Substitutions in a minibinder against holo-[acyl-carrier-protein] synthase

A serine, small and polar, sat among the valines and isoleucines of the strands that formed this site on holo-[acyl-carrier-protein] synthase from an Eisenbacteria bacterium. The binder was a helical protein of 63 residues.

Target sequence: MAIRGIGVDVVKVDRLVDSLERFGKRLENRLFTEAELDYCRRHMNPIPHLAARFAAKEAAFKAIGTGLSAGVGWKQAEVIQPGGQQPRLEFHGAALERFRALGGQHTHVSITHDGGLAIACVVIES

Starting binder: MSEEERIVELVIKALKGLFEKIPDPEVQDKVMEAVKEAMKNYLNDEGLKKLDERYEKVKAEIN

Computed backbone of the complex, before any changes:
Amino acid sequence: MAIRGIGVDVVKVDRLVDSLERFGKRLENRLFTEAELDYCRRHMNPIPHLAARFAAKEAAFKAIGTGLSAGVGWKQAEVIQPGGQQPRLEFHGAALERFRALGGQHTHVSITHDGGLAIACVVIES
Amino acid sequence: MSEEERIVELVIKALKGLFEKIPDPEVQDKVMEAVKEAMKNYLNDEGLKKLDERYEKVKAEIN
Repeated sequence: MAIRGIGVDVVKVDRLVDSLERFGKRLENRLFTEAELDYCRRHMNPIPHLAARFAAKEAAFKAIGTGLSAGVGWKQAEVIQPGGQQPRLEFHGAALERFRALGGQHTHVSITHDGGLAIACVVIES
Repeated sequence: MSEEERIVELVIKALKGLFEKIPDPEVQDKVMEAVKEAMKNYLNDEGLKKLDERYEKVKAEIN
């Protein structure tokens, strides 16, 4: 087992709120899949959960070494959290191709939020 | 607590959650090193020192 990539990202929740207020549902739908939005909206306050998913996507793109480059889009790193269990991260499209090119076979994600901050850590291993 | 202290505690919580999924100590050490390096973008010198101190406690708790 070998590490193929690691990414960490910290998000200030109020910065995401400001962007969503300015750009509305177009931004929301660009950043998040319907499944991600559905999960977050089940909470009394969905915002910290959205911020955590945003951080997870940023961390994921750092982990595959691309950032948001040509062909890699926000929905190509997706947080899956069925029934409120521990989250998983899945890659799609061009991001999945980069993940495979790294020799990635497993992805681990940890997401935490508190006090107006969200953090995500992503580890890719073979 | 200060923003730096809050960030440090969030990082430590995230690492503990991650290590529940990654039991291999050699991989955990590599993850800790990479996370510490990444956190230089978010923490000043005092925050990085506190993060180092908290890292050592986490490593002791795991091993």

The binder's first helix crossed that serine, target S110, while its second helix lay along target I3, I6, V8 and V10. All structures and effects on binding came from computation, and none was measured. Each trial was made on the baseline, the best design up to that point, and compared with it.

Trial 1 made the substitution R6L in the first helix, where the arginine had rested against target L117. The variant ranked higher and became the baseline. The leucine kept that contact and reached target G115, while binder L10 exchanged packing on target T112 and H113 for a backbone hydrogen bond to T112. A compact nonpolar side chain probably suited the neighboring target leucine better than a long, charged one.

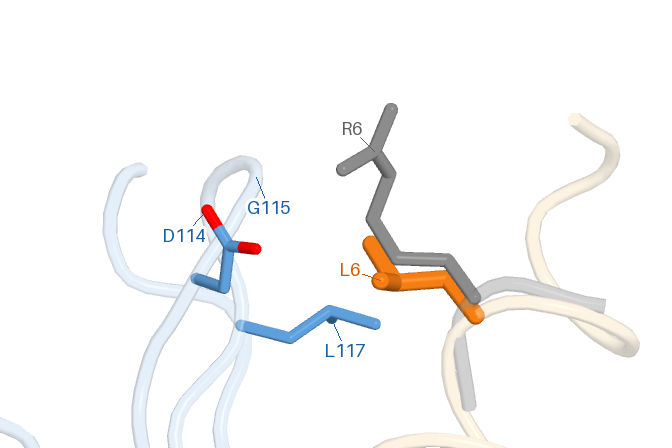
R6L beside target D114, G115 and L117, with the old side chain gray, the new one orange and target residues blue. These views use one predicted model apiece and draw its polar contacts as dashes; a bond that most other predictions lack is treated as absent in the text.

Trial 2 introduced V35L in the second helix, at a valine that touched target V8. Predicted affinity was essentially unchanged, so the valine stayed. Leucine met the same partner, and its extra carbon apparently added nothing useful.

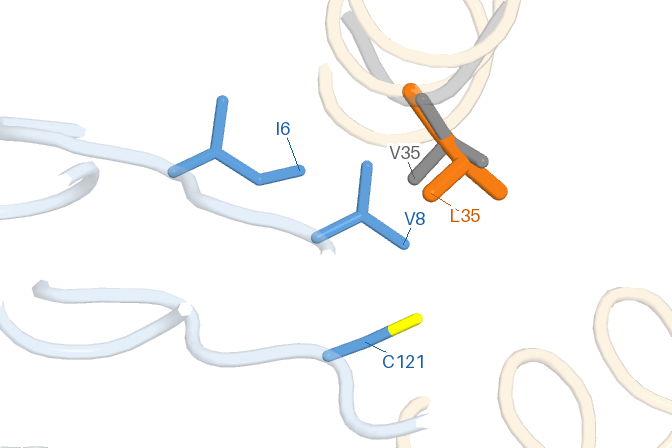
V35L near target I6, V8 and C121.

In trial 3, E3R reversed the charge of a first-helix glutamate that had formed a salt bridge with target K12. It scored below the baseline and was dropped. The arginine only grazed target L117, and binder L10 lost its backbone hydrogen bond. Replacing an attractive charge pair with two positive groups was the likely cost.

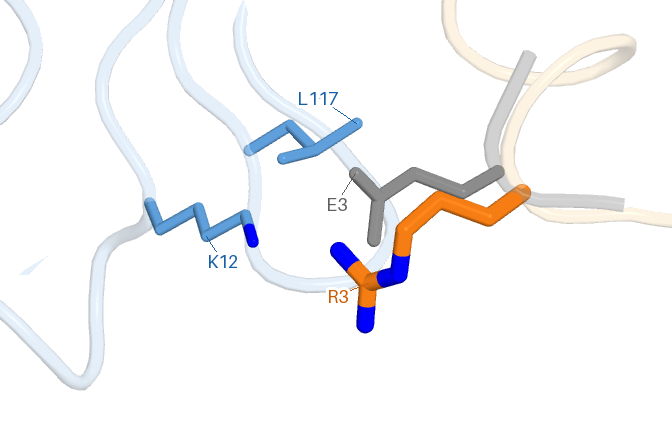
E3R with target K12 and L117.

Trial 4 tested L10S, at a first-helix leucine that lay against target L117 and I119. Predicted affinity was far lower, and the leucine was retained. Serine touched target D114 instead, and the whole binder shifted, losing the salt bridge from its E3 and the packing of its L6. The small polar side chain probably could not cover the nonpolar patch that helped seat this helix.

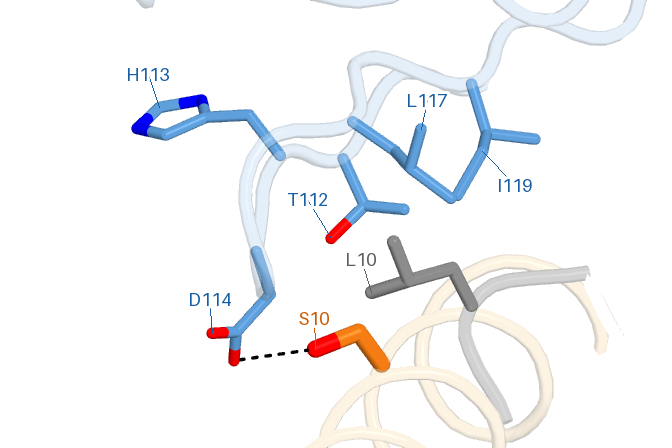
L10S among target T112, H113, D114, L117 and I119.

Trial 5 combined A14I+V31I. The first-helix alanine had made a backbone hydrogen bond to target S110, and the second-helix valine had touched target I6 and V123. The pair was superior by the score, and both were carried forward. Binder I14 kept the hydrogen bond and spread over target S110, I111, T112, I119 and C121, whereas binder I31 retained only target V123. The nonpolar fit may have improved, but this trial could not assign the gain to either substitution.

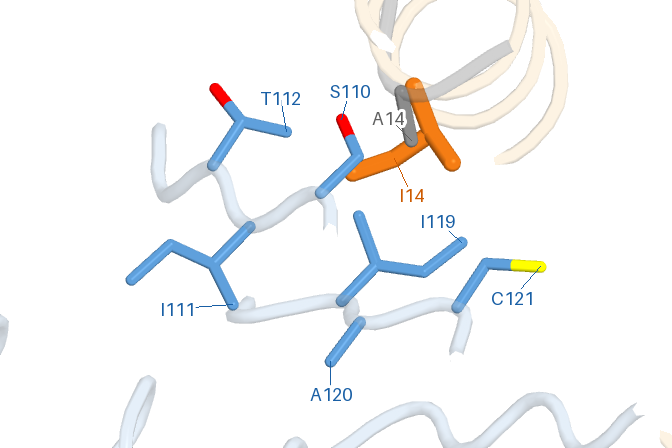
A14I facing target S110, I111, T112, I119 and C121.

Trial 6 placed K21R at the end of the first helix, where lysine had leaned on target Q86. The two designs ranked about equally, leaving the baseline in place. Arginine merely brushed target Q86 and H108, suggesting that its larger charged group found no firm partner.

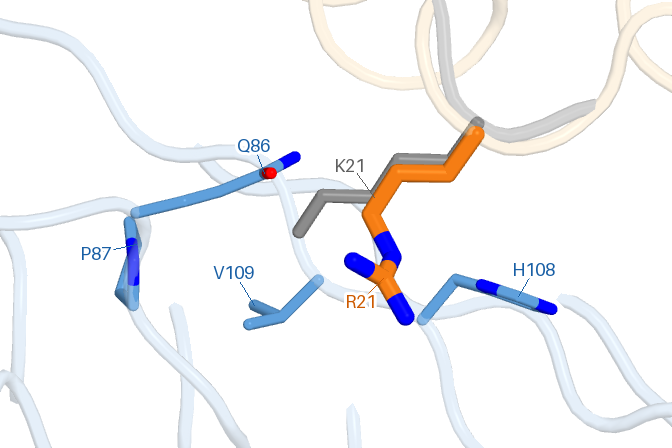
K21R near target Q86, P87, H108 and V109.

Trial 7 made L18E, replacing a first-helix leucine nestled among target H108, S110, C121 and V123. This was predicted to weaken binding greatly and was discarded. Glutamate hydrogen-bonded to the side chain and backbone of target S110, but the leucine's other contacts vanished, as did the hydrogen bond from binder I14. The new bonds probably could not repay the lost packing and the cost of pulling a charge out of water.

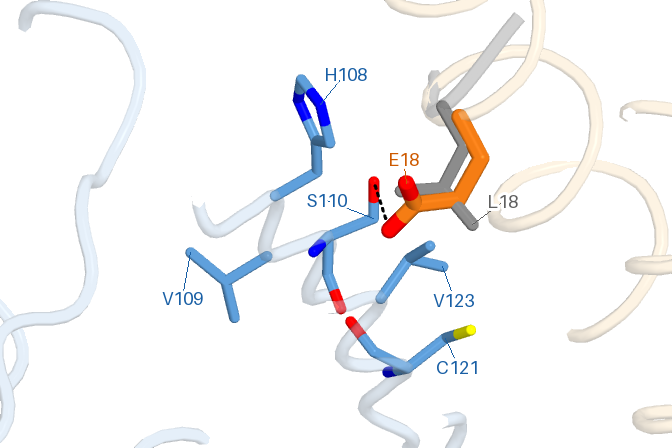
L18E with target H108, S110, C121 and V123.

In trial 8, V27K changed a second-helix valine that had contacted target I3. The design scored above the baseline and replaced it. Lysine still lay on target I3, and added a hydrogen bond to the backbone of target M1 and a salt bridge with target E125. Binder I22, I31 and M39 also gained packing. A flexible chain with a polar tip seemed to suit this spot, where nonpolar surface adjoined polar groups.

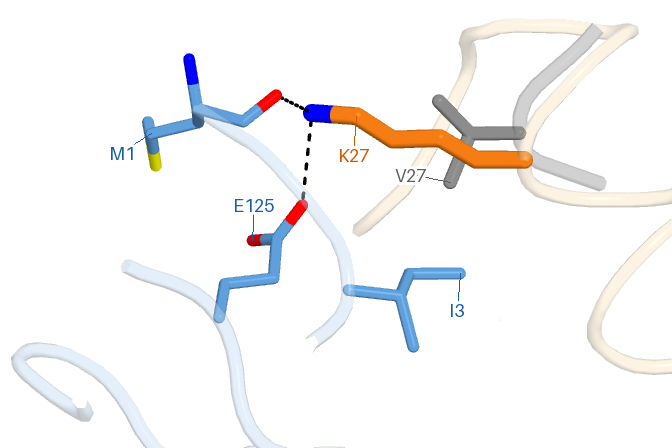
V27K beside target M1, I3 and E125.

Trial 9, I14V+K27Q, shortened the isoleucine lying across target S110, I119 and their neighbors, and replaced the lysine paired with target E125. The result was roughly a tie, and neither substitution was kept. Valine preserved the isoleucine's contacts, while glutamine touched target M1 and I3 without the salt bridge or hydrogen bond. Unless the two changes offset each other, those polar bonds were dispensable.

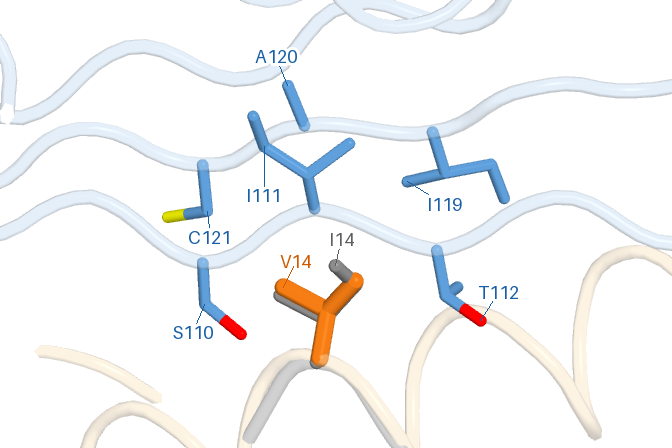
I14V against target S110, I111, T112, I119 and C121.

Trial 10 tried K21E at a lysine that by then only skimmed target Q86, P87, H108 and V109. Predicted affinity hardly moved, so lysine remained. Glutamate formed a hydrogen bond to target H108, while binder L10 lost touch with target L117. With either charge tolerated, binder position 21 appeared to contribute little.

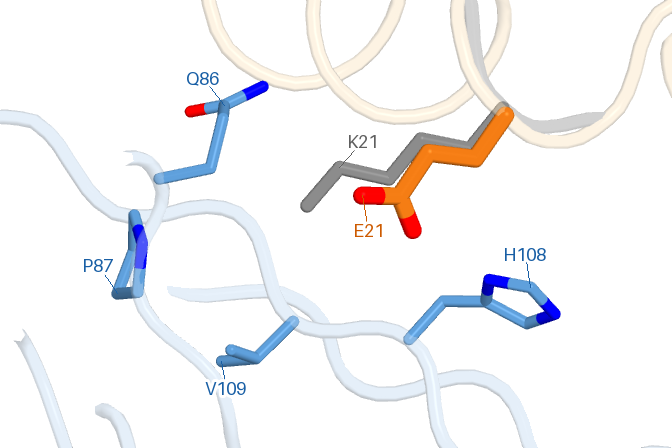
K21E near target Q86, P87, H108 and V109.

Trial 11 introduced L10N where the leucine covered target T112, L117 and I119. The variant ranked lower and was set aside. Asparagine stayed against target T112 and hydrogen-bonded to it, but left both nonpolar partners. Because asparagine is close to leucine in size, the loss pointed to a need for nonpolar character as well as bulk.

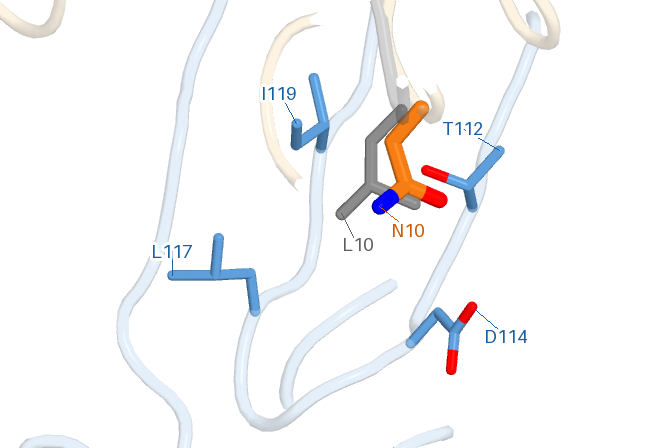
L10N with target T112, D114, L117 and I119.

Trial 12 brought in two tryptophans, L18W+M39W. The leucine had sat against target H108, S110, C121 and V123, and the second-helix methionine against target V10. The pair was far inferior by the score and was not retained. Binder W18 added target V109, and binder W39 added target V8 and I119. However, binder I7 and L10 lost target L117, and binder I14 lost its hydrogen bond. One or both rings may have wedged the first helix away from its seat.

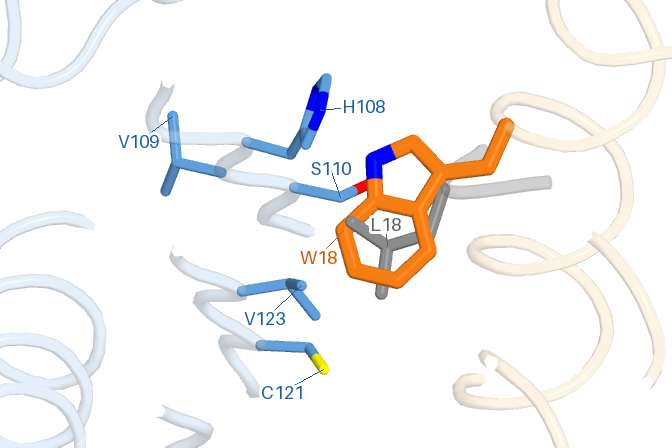
L18W among target H108, V109, S110, C121 and V123.

In trial 13, L10M again replaced the leucine over target T112, L117 and I119. It scored about level with the baseline, which stood. Methionine held those partners and extended to target H113 and D114. Unlike serine and asparagine, it still covered the nonpolar patch, which probably explained why it was tolerated.

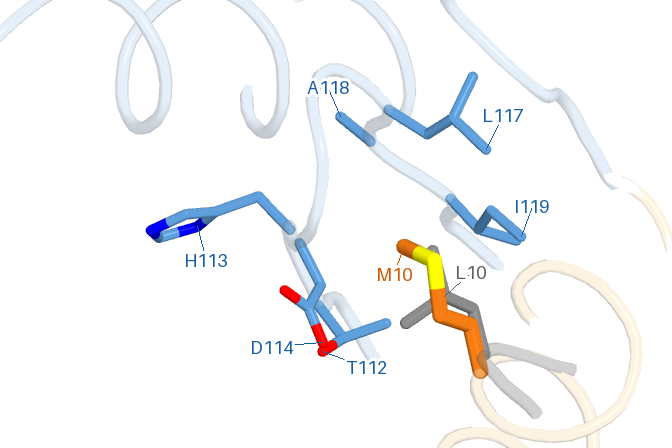
L10M beside target T112, H113, D114, L117 and I119.

Trial 14 made K27W, at the lysine that engaged target M1, I3 and E125. Predicted affinity was lower, and lysine was kept. Tryptophan lay against target M1, A2, I3 and E125 but made neither polar bond, and binder I22 lost target V123. A rigid, mostly nonpolar ring probably suited this partly charged spot less well than lysine or glutamine.

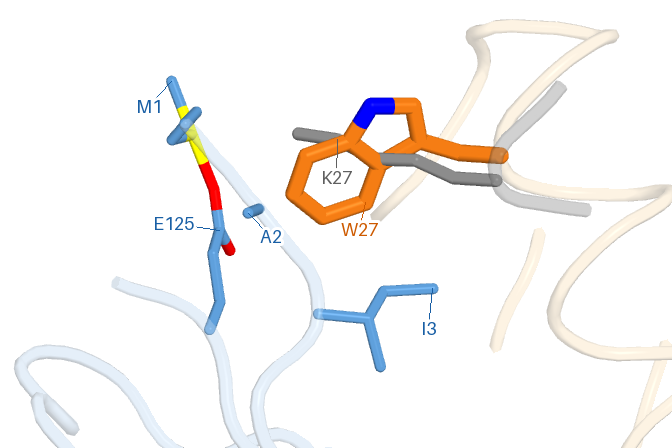
K27W with target M1, A2, I3 and E125.

Trial 15 tested E56K in the third helix, where glutamate had no lasting contact with the target. The ranking was about the same, and the substitution was not adopted. Lysine found no partner either, as expected for a position away from the interface.

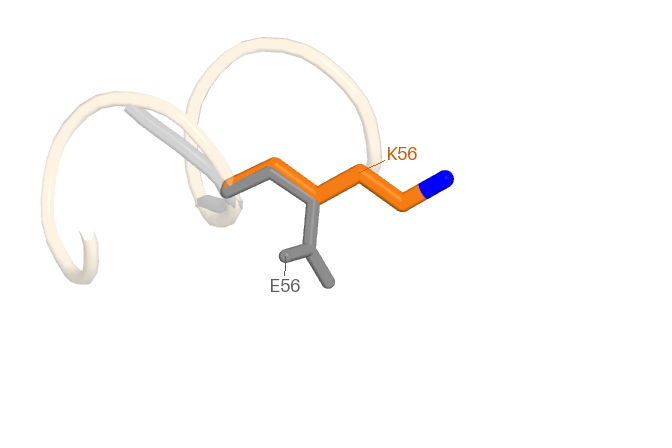
E56K, with no target residue close enough to be drawn.

Trial 16, I14A, restored the original alanine in place of the isoleucine spanning target S110, I111, T112, I119 and C121. It scored on a par with the baseline, so isoleucine stayed. Alanine lost that packing but kept the backbone hydrogen bond to target S110, and binder L10 regained its own to target T112. The larger side chain thus seemed unnecessary here. This hinted that V31I had mattered in trial 5, although it was never tested alone.

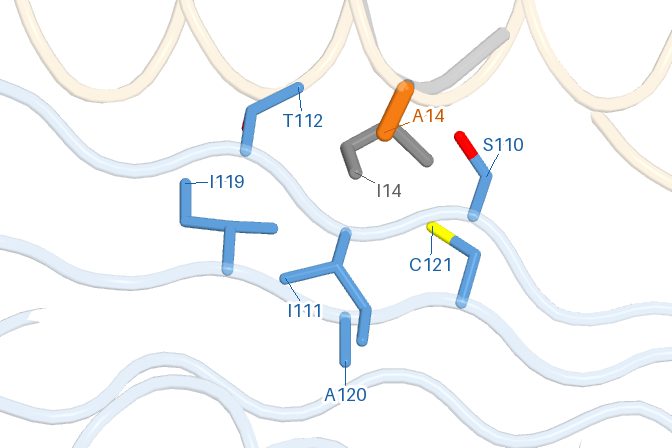
I14A facing target S110, I111, T112, I119 and C121.

Trial 17 paired I22V+K27F, changing a loop isoleucine that touched target H108 and V123 and the lysine bonded to target M1 and E125. The combination was predicted to weaken binding and was dropped. Valine reached only target H108, while phenylalanine lay on target M1, A2 and I3 without polar bonds. The result resembled that of K27W, but the shortened loop residue could also have contributed.

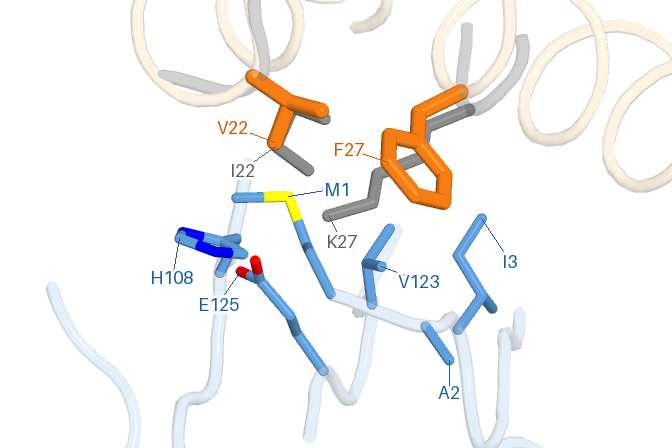
I22V+K27F with target M1, A2, I3, H108, V123 and E125.

Trial 18 made K13R in the first helix, where lysine had only glancing contact with target S110, T112 and D114. Predicted affinity was little changed, and the baseline held. Arginine did form a salt bridge with target D114, but competition from water may have left that pairing with little net value.

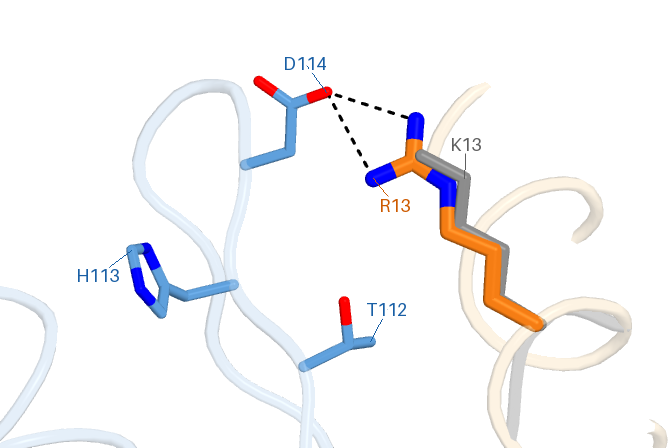
K13R near target T112, H113 and D114.

The best design was therefore the one from trial 8, which carried R6L+A14I+V27K+V31I and ranked far higher than the starting binder, with a confidently predicted interface.

Final binder: MSEEELIVELVIKILKGLFEKIPDPEKQDKIMEAVKEAMKNYLNDEGLKKLDERYEKVKAEIN

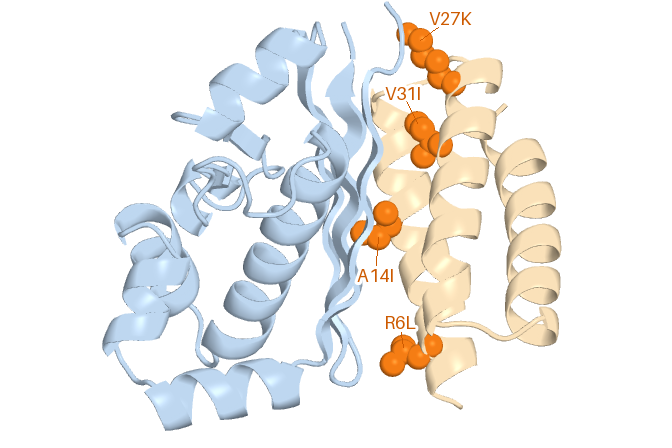
The final complex, with the target pale blue, the binder pale orange and side chains that differ from the start as orange spheres.

Overall, the predictions favored a binder that laid medium-sized nonpolar side chains across the target's strands. The clearest anchors were binder position 10, with leucine or methionine over target L117 and I119, and binder position 18, with leucine against target H108, C121 and V123. Leucine was also preferred to arginine at binder position 6. Binder position 14 accepted alanine, valine or isoleucine, each keeping the backbone hydrogen bond to target S110, while binder I31, V35 and M39 continued the nonpolar face along the second helix.

Around that core, the predictions favored glutamate at binder position 3, opposite target K12, and a flexible polar residue at binder position 27, either lysine or probably glutamine. The substitutions tried at binder positions 13, 21, 35 and 56 made little difference. The changes to avoid in the binder were polar residues at 10 or 18, a positive charge at 3, aromatic rings at 27, and tryptophans at 18 and 39 together.